Interviewer: The target is a bacterial plasmid stabilization protein: MKIIWSPLSLERAGEIADYIALDKTTAAVEWIEALFDKVEILKSSPEIARIVPESSREDIRELLFGNYRIVYLVNQNQISILTIRHGKQIMPIDELQA

The starting antibody Fv, numbered sequentially along each chain, is: VH: QVQLQESGPGLVKPSETLSLTCTVSGGSVSESDVQWGWIRQPPGKGLEWIGSILNEVTTVYNPSLKSRVTISVDTSKNQFSLKMNSMTAADTAVYYCARDLGGFVIVYDDDDDDYEEYWGQGTLVTVSS VL: QSALTQPPSVSGAPGQRVAISCTGSSARIVLLPFSHWYQQLPRTAPKLLIYGSNKRPSGVPDRFSGSQSGTSASLVITGLQPEDEADYFCQSFQLKLLSAVFGTGTKVTVL

In silico complex, binder last:
């Protein structure tokens, strides 16, 4: 099982880390490390998280990480990280495309 | 074994467009989850990533170059290409193509996989009037 | 200003240990948990030496090792040999800009 990060998901992770770094650089580094560690659980448990409510697809799921939603697509041998959004943000449907 | 070979003009006039092609042998430019990249190095200086393409269509470019760079794939010739507009003397460099240059984060679940990265030999492009 | 700063040069006698640092110049620039290292011999293409902060591709001697902590990475060469005289570059990735970033480069001289 491999995990592929989309360009959008990496850009979103970087934006969040930059926001955290405005307060404390070490917190931003710790957040990024924790994010990657959290996503690693999907290698052994790809369907551990709930189906994204805004999507009608069973193959699009979200993993909760603090106040953020990590949205991913499940395929046979691949997990694609599609986007990361704050839990209070509206989820744009166009970000749920692989 | 995968091999990469750059081809294109060695001399470009100021304000013109550079067009380089990388021919891939021993592998396919259409291989899924493989990144194809362009890197340059001015003589006696460091390395600068230009951009990469993933899965034939997903491109990411160095922000400082993005407005004048295009990377594309030609599957029928097993090639990928760099176009760079508005060349100046500052763009004189050795240009490299590469397979799996680290422009994206890709995580594999098989820890025994060797990471494979292949570079072309490089081609000098001089921008001179 | 480069995003990743390396010392311009280091030197050592054969058999000695040398270390090369690679440090992000601001909080935004190097936020990945890993880095890559390249060796470039004169008039040749760069060669991947270390990937994922501390892993060696096949064919790279175990006297080369890498590590990373926070925004700083290090390449260590033990048992320095004359053929190790080369330029060395670190590379990381700026997540927000989706940009690969190379360090400023370090020339290793074997005395």
């Amino acid at each position: 099982m491999k995990i592929i990060w989309s360009p959008l998901s990496l850009e979103r992770a970087g934006e969040i880390a930059d926001y955290i770094a405005l307060d404390k650089t070490t917190a931003a580094v710790e957040w990024i490390e924790a994010l990657f560690d959290k996503v690693e659980i999907l290698k052994s448990s790809p369907e551990i998280a709930r189906i994204v409510p805004e999507s009608s697809r069973e193959d699009i799921r979200e993993l909760l990480f603090g106040n953020y939603r990590i949205v991913y697509l499940v395929n046979q041998n691949q997990i694609s990280i599609l986007t990361i959004r704050h839990g209070k943000q509206i989820m744009p449907i166009d970000e749920l495309q692989a | 074994q995968v091999q990469l070979q750059e081809s294109g003009p060695g001399l470009v006039k100021p304000s013109e467009t550079l067009s380089l092609t990388c021919t891939v042998s021993g592998g396919s430019v259409s291989e899924s989850d493989v990144q194809w990249g362009w890197i340059r190095q001015p003589p006696g200086k460091g390395l600068e990533w230009i951009g990469s393409i993933l899965n034939e269509v997903t491109t990411v470019y160095n922000p400082s170059l993005k407005s004048r760079v295009t990377i594309s794939v030609d599957t029928s010739k097993n090639q990928f290409s760099l176009k760079m507009n508005s060349m100046t003397a500052a763009d004189t460099a050795v240009y490299y193509c590469a397979r799996d240059l680290g422009g994206f984060v890709i995580v594999y679940d098989d820890d025994d996989d060797d990471y494979e990265e292949y570079w072309g030999q490089g081609t000098l492009v001089t921008v001179s009037s | 200003q480069s995003a990743l700063t390396q010392p311009p040069s280091v030197s050592g006698a054969p058999g000695q240990r040398v270390a090369i640092s690679c440090t992000g110049s601001s909080a935004r620039i190097v936020l990945l948990p890993f880095s890559h290292w390249y060796q470039q011999l004169p008039r040749t293409a760069p060669k991947l030496l270390i990937y994922g902060s501390n892993k060696r591709p096949s064919g790279v001697p175990d006297r080369f090792s890498g590590s990373q902590s926070g925004t700083s990475a290090s390449l260590v060469i033990t048992g320095l040999q004359p053929e190790d005289e080369a330029d060395y570059f670190c590379q990381s990735f700026q997540l927000k800009l989706l940009s690969a970033v190379f360090g400023t480069g370090t020339k290793v001289t074997v005395l």

Designer: Every structure and every effect on binding here comes from a model, with nothing measured in an assay.

Interviewer: The first design has asparagine in place of light Arg28, which has no steady contact, and phenylalanine in place of light Leu31, which grazes target Ala17, Val29 and Ile32. What happens?

Designer: Predicted binding is about the same, so the starting antibody remains the template. Asn28 brushes target Asp18 and Thr25, and Phe31 only skims Ile32, although light Val30 gains contact with target Ala17.

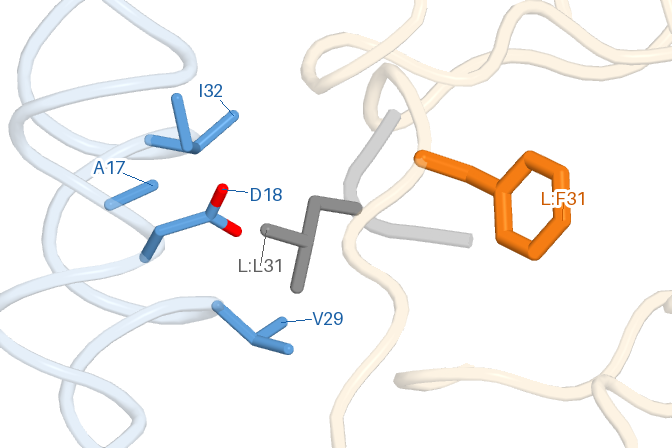
Phenylalanine in place of light Leu31 near target Ala17, Val29 and Ile32, with the old side chain gray, the new one orange and target residues blue. The close-ups each come from a single predicted structure, whose polar contacts are dashed; some don't hold up in repeat predictions, and the text doesn't count them.

Interviewer: What about glutamine in place of heavy Val107, which grazes target Lys2 and Ile3, and tyrosine in place of light Lys96, which touches target Gly14 and forms a salt bridge with Asp18?

Designer: The pair is computed to be neutral. Gln107 hydrogen-bonds to target Trp5, Glu40 and the backbones of Ile3 and Phe36, while Tyr96 rests against Asp18 without a salt bridge. Gains and losses may cancel.

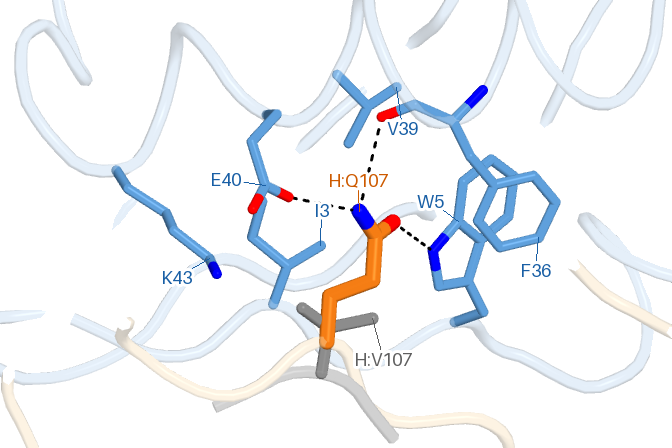
Glutamine in place of heavy Val107, with target Ile3, Trp5, Phe36 and Glu40.

Interviewer: And arginine in place of that same light Lys96, with asparagine in place of light Ser53, which has no steady partner?

Designer: Predicted binding hardly moves. Arg96 preserves the positive charge and the bridge to target Asp18, probably doing lysine's job, and also reaches Glu15. Asn53 finds no partner.

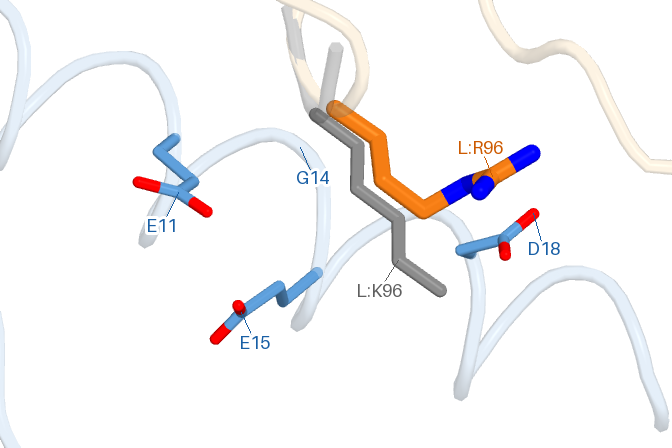
Arginine in place of light Lys96, with target Gly14, Glu15 and Asp18.

Interviewer: Suppose arginine in place of light Lys96 comes with glycine in place of the loosely engaged light Leu31.

Designer: Again, little change is predicted. Arg96 bridges to target Asp18, and Gly31 skims Ile32. The leucine side chain seems to contribute little in this template.

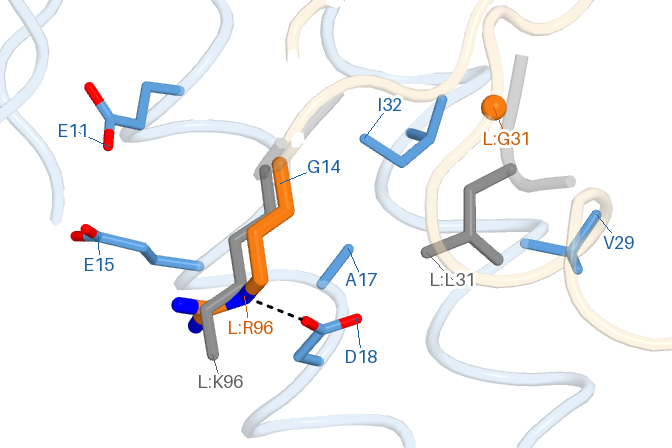
Arginine in place of light Lys96 and glycine in place of light Leu31, with target Glu15, Asp18 and Ile32.

Interviewer: Next come histidine in place of light Arg28, lysine in place of light Leu31, and glutamate in place of light Phe93, which grazes target Leu10.

Designer: This is predicted to weaken binding, and the antibody cannot be placed reliably. New charges near nonpolar target residues may be costly, but there are no dependable contacts to confirm that.

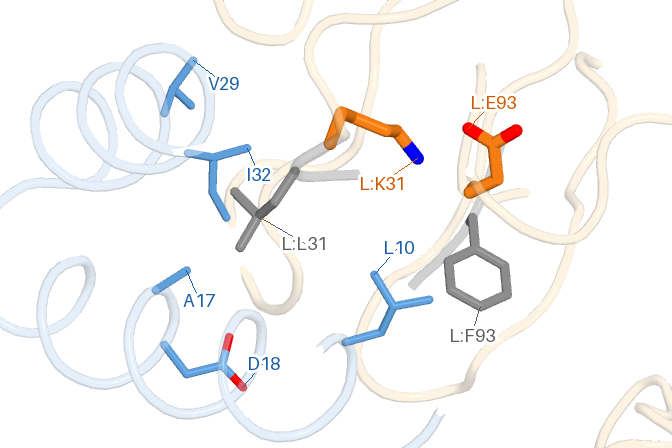
Lysine in place of light Leu31 and glutamate in place of light Phe93, with target Leu10, Val29 and Ile32.

Interviewer: How about asparagine in place of heavy Val105, which brushes target Trp5 and Leu10, with leucine in place of heavy Val107 and glycine in place of light Arg28?

Designer: The combination is computed to be unfavorable. Its position on the target is uncertain, so contacts cannot explain the loss.

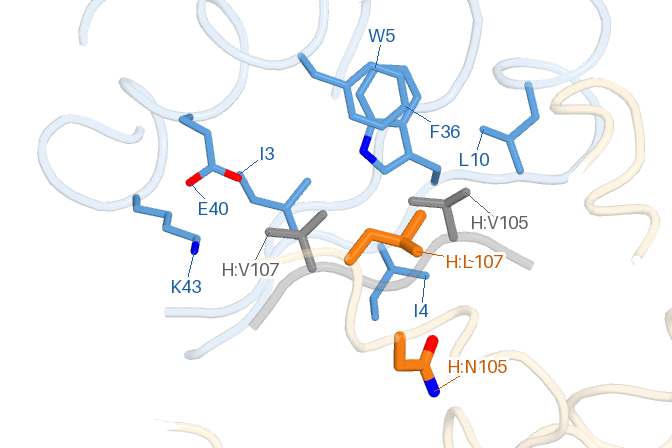
Leucine in place of heavy Val107 and asparagine in place of heavy Val105, overlaid on the template's pose near target Ile3, Trp5 and Leu10.

Interviewer: Light Ala27 grazes target Thr25, and light Pro33 rests on target Phe36. What of aspartate in place of Ala27 and alanine in place of Pro33?

Designer: Predicted binding holds level. Asp27 has no lasting contact and Ala33 just reaches target Glu33, but light Leu31 now meets target Phe36, perhaps compensating.

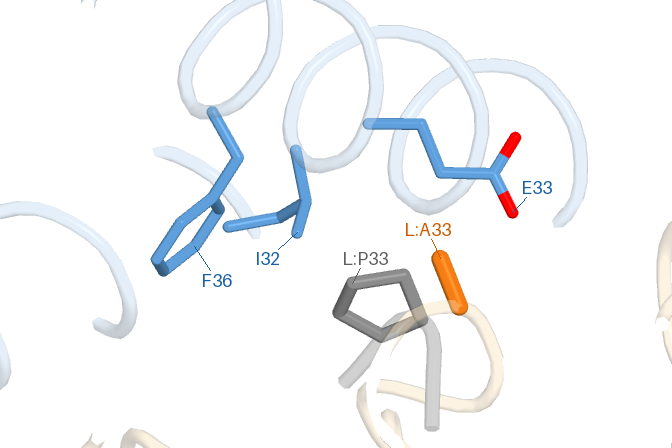
Alanine in place of light Pro33, with target Ile32, Glu33 and Phe36.

Interviewer: Now the heavy chain takes threonine in place of Asp33, isoleucine in place of Thr58 and arginine in place of Ile106. The aspartate lies against target Ile4, Thr58 brushes Pro7, and Ile106 skims Ile3 and Ile4.

Designer: These are predicted to diminish binding. No trustworthy arrangement emerges, and no single replacement can be blamed.

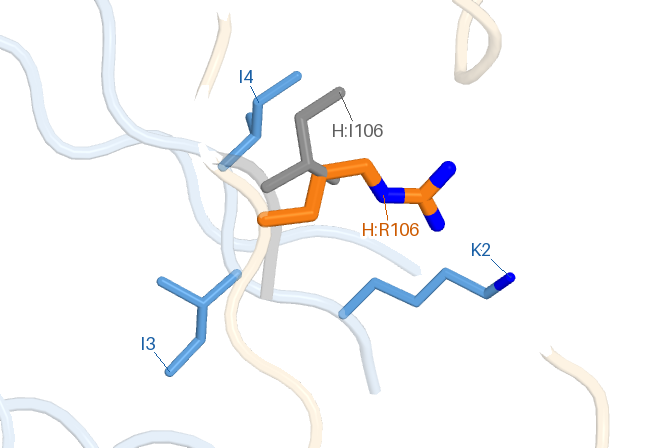
Arginine in place of heavy Ile106, with target Lys2, Ile3 and Ile4.

Interviewer: What if arginine in place of heavy Ile106 joins asparagine in place of light Arg28 and glutamate in place of light Leu95, which contacts target Leu10, Gly14 and Ile32?

Designer: Binding is predicted to weaken, again without a reliable placement. Arginine near target Lys2 could be repelled, and glutamate may suit leucine's nonpolar surroundings poorly.

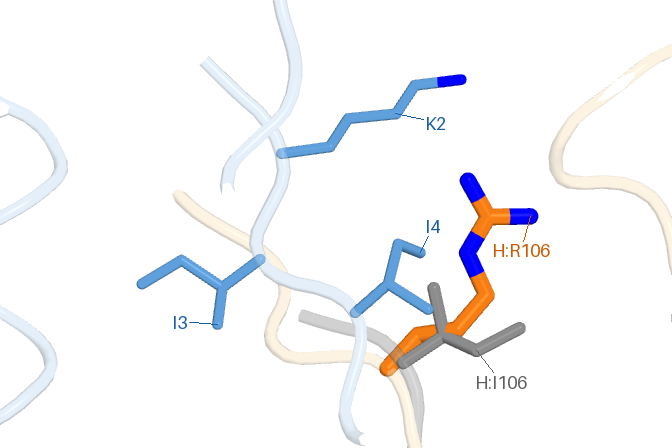
Target Lys2, Ile3 and Ile4 around arginine in place of heavy Ile106.

Interviewer: And valine in place of heavy Ile106, with asparagine in place of light Leu98, which lies against target Leu10 and Glu11?

Designer: This is predicted to strengthen binding greatly, and it becomes the template. Val106 nestles against target Lys2 and Ile4, while Asn98 touches Pro7 and hydrogen-bonds to its backbone. Heavy Val105 also pairs backbone to backbone with target Trp5. The smaller valine may let its loop sit closer while asparagine anchors the light chain, though their contributions cannot be separated.

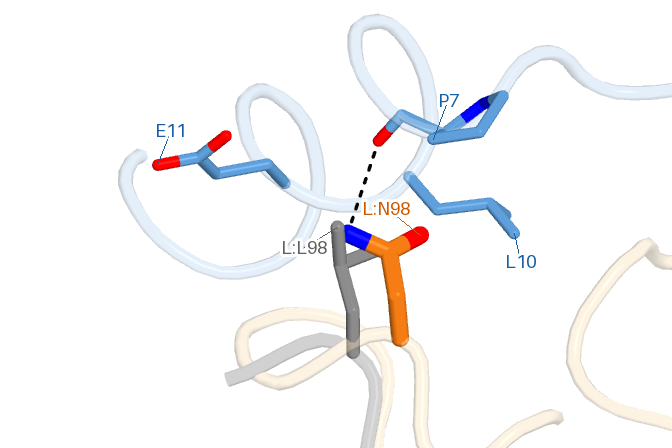
Asparagine in place of light Leu98, with target Pro7, Leu10 and Glu11.

Interviewer: The heavy chain next takes tyrosine in place of Asp33, leucine in place of Phe104 and aspartate in place of Tyr108. Asp33 touches target Ile4 and hydrogen-bonds to Gln78, Phe104 meets Pro7, and Tyr108 touches Lys2 while its backbone bonds to Lys43.

Designer: The set is computed to be strongly unfavorable. Tyr33 meets target Ile4 and Ser80, Leu104 meets Leu10, and Asp108 only grazes Lys43. Hydrogen bonds to target Gln78, Lys43, Trp5 and Met1 disappear, suggesting a less securely seated heavy chain.

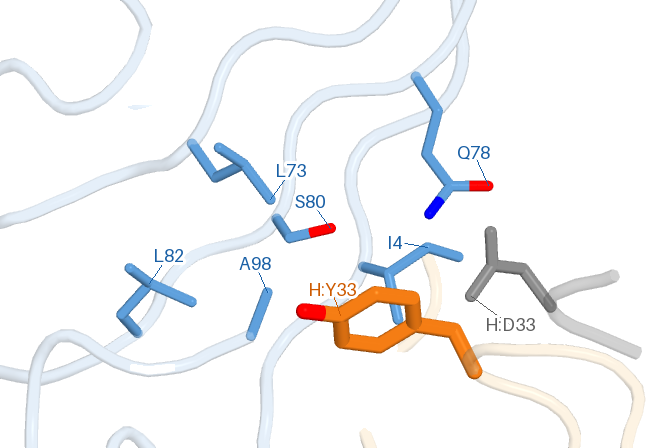
Tyrosine in place of heavy Asp33, with target Ile4, Gln78 and Ser80.

Interviewer: What about glycine in place of heavy Phe104, beside target Pro7, and isoleucine in place of light Pro33, now against target Ile32, Glu33 and Phe36?

Designer: They are predicted to diminish binding. The antibody shifts, Gly104 merely skims target Trp5, Pro7 and Leu10, and Ile33 keeps only Phe36. Heavy Val105 no longer rests on target Trp5, so glycine may loosen that loop.

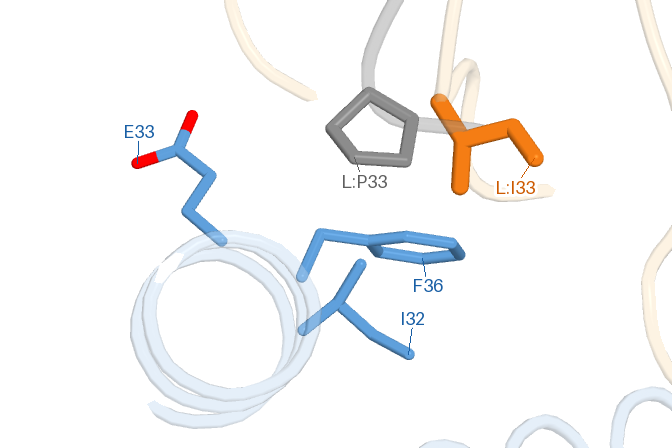
Isoleucine in place of light Pro33, with target Ile32, Glu33 and Phe36.

Interviewer: Isoleucine in place of light Pro33 also comes with leucine in place of heavy Val60, which touches target Pro7, and serine in place of light Lys96, the partner of target Asp18. How does that fare?

Designer: It is predicted to boost binding, and all three replacements enter the template. The antibody shifts, with Leu60 on target Pro7 and Ile33 on Glu33. Ser96 fits against target Gly14 and Glu15 and hydrogen-bonds to Asp18. Salt bridges form from light Arg28 to target Asp18 and from heavy Asp109 to target Lys43, plausibly outweighing lost contacts such as those with target Gln78.

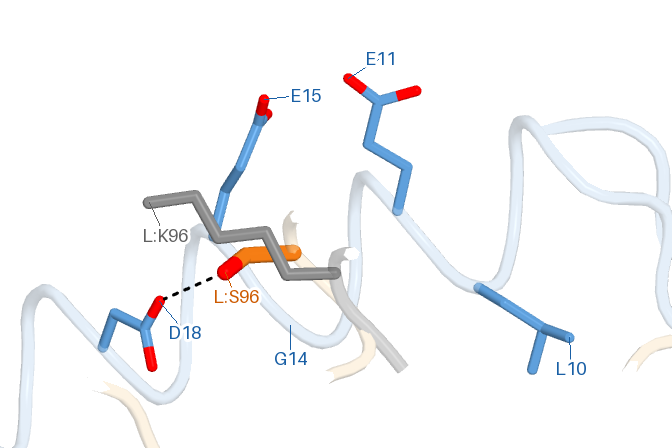
Serine in place of light Lys96, with target Gly14, Glu15 and Asp18.

Interviewer: Then asparagine in place of heavy Asp33, on target Ile4, and tyrosine in place of light Phe34, on target Phe36?

Designer: The computed effect is negligible. Both conservative replacements keep those contacts, and Asn33 restores a hydrogen bond to target Gln78 without evident benefit. The template stays.

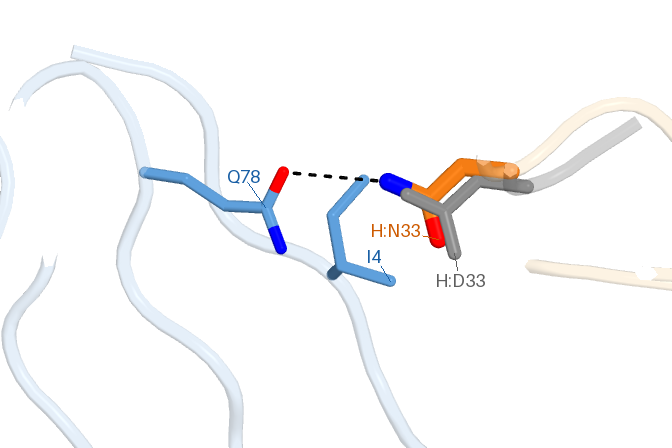
Asparagine in place of heavy Asp33, with target Ile4 and Gln78.

Interviewer: Consider phenylalanine in place of light Leu95, now touching target Leu10 and Phe36, and leucine in place of light Asn98, bonded to target Pro7.

Designer: Binding is predicted to weaken sharply. Phe95 keeps the same partners, and Leu98 touches target Pro7, Leu10 and Glu11 but cannot make asparagine's hydrogen bond. Heavy Asp109 also loses its salt bridge. Those polar losses are a likely cause, although phenylalanine's bulk may contribute.

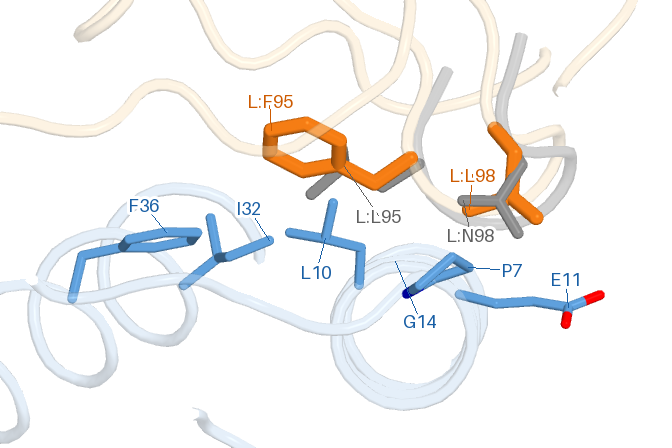
Phenylalanine in place of light Leu95 and leucine in place of light Asn98, with target Pro7, Leu10 and Phe36.

Interviewer: What follows from asparagine in place of heavy Asp109, tyrosine in place of light Arg28 and glycine in place of light Asn98? The old residues engage target Lys43, Asp18 and Pro7, respectively.

Designer: That is computed to be highly unfavorable. Asn109 only brushes target Met1 and Lys43, Tyr28 and Gly98 lack steady partners, and light Ile29 loses its hold on target Ala17, Asp18 and Ala21. Removing several polar anchors together probably explains it.

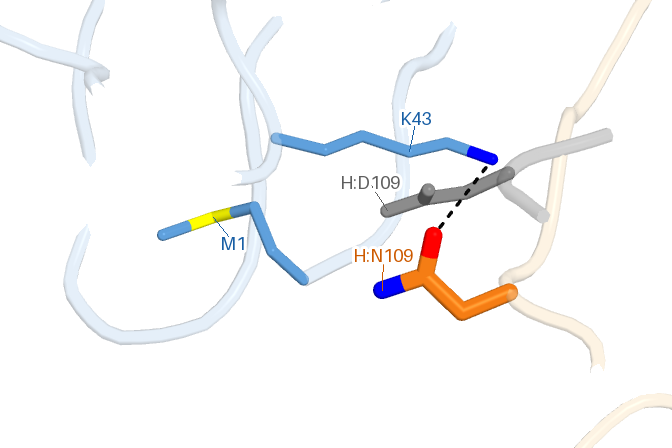
Asparagine in place of heavy Asp109 near target Met1 and Lys43, with the template overlaid on the new pose.

Interviewer: And glycine in place of both heavy Val106, against target Ile4, and light Arg28, paired with target Asp18?

Designer: This design is predicted to diminish binding. Neither glycine keeps a steady contact, and light Ile29 again loses its backbone bond to target Asp18. Missing side chains and added flexibility could both matter.

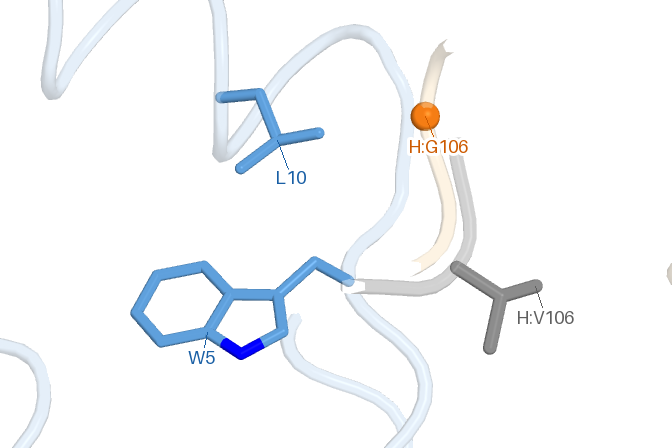
Glycine in place of heavy Val106 near target Trp5 and Leu10, with the template overlaid on the new pose.

Interviewer: What about tyrosine in place of heavy Leu60, on target Pro7, asparagine in place of heavy Asp112, which has no steady partner, and threonine in place of light Phe34, on target Phe36?

Designer: Together they are predicted to weaken binding greatly. Tyr60 still meets target Pro7, while Asn112 and Thr34 make no lasting contact. Losing the aromatic contact with target Phe36 is a plausible cause, though it is not isolated.

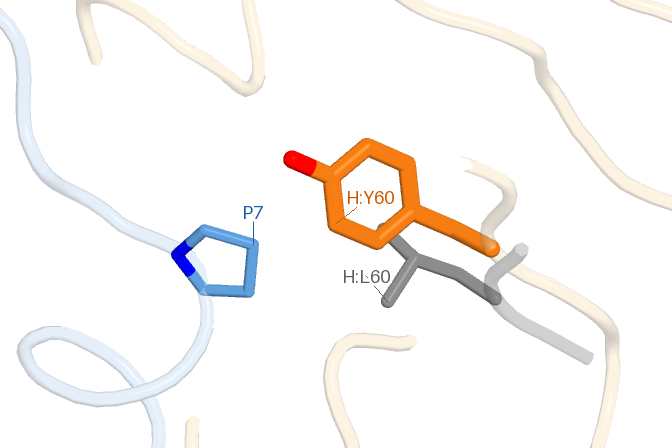
Tyrosine in place of heavy Leu60, with target Pro7.

Interviewer: Which design comes out best overall?

Designer: The one carrying heavy Leu60 and Val106 with light Ile33, Ser96 and Asn98. It is predicted to bind far better than the start, with moderate confidence in the interface: VH: QVQLQESGPGLVKPSETLSLTCTVSGGSVSESDVQWGWIRQPPGKGLEWIGSILNEVTTLYNPSLKSRVTISVDTSKNQFSLKMNSMTAADTAVYYCARDLGGFVVVYDDDDDDYEEYWGQGTLVTVSS VL: QSALTQPPSVSGAPGQRVAISCTGSSARIVLLIFSHWYQQLPRTAPKLLIYGSNKRPSGVPDRFSGSQSGTSASLVITGLQPEDEADYFCQSFQLSLNSAVFGTGTKVTVL

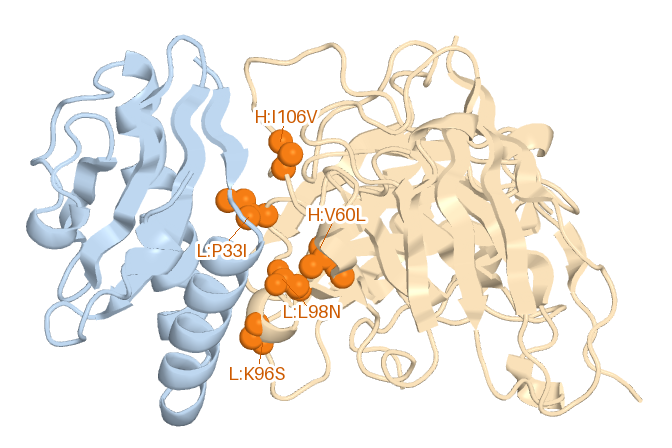
The whole final complex, with the target pale blue, the antibody pale orange and side chains that differ from the start as orange spheres.

Interviewer: So what does this target want from a binder?

Designer: The predictions favor nonpolar contacts held in position by polar ones. On the heavy chain, compact Val106 covers target Ile4, Val107 covers Trp5 and Phe36, and Leu60 meets Pro7. On the light chain, Leu31, Leu95 and an aromatic residue at 34, either phenylalanine or tyrosine, gather around target Phe36, while Ile29 lies against target Ala17, Ala21 and Ala28.

The favored polar partners are light Asn98 for the backbone of target Pro7, light Ser96 and Arg28 for target Asp18, and acidic heavy Asp109 and Asp111 for target Lys43. Context matters, since light Arg28 seems dispensable at first but forms a salt bridge once the antibody shifts.

The predictions discourage arginine or glycine at heavy 106, replacing heavy Phe104, glutamate at light 93 or 95, and giving up light Asn98 or the ring at light 34. Because every design combines replacements, each of these preferences remains an inference.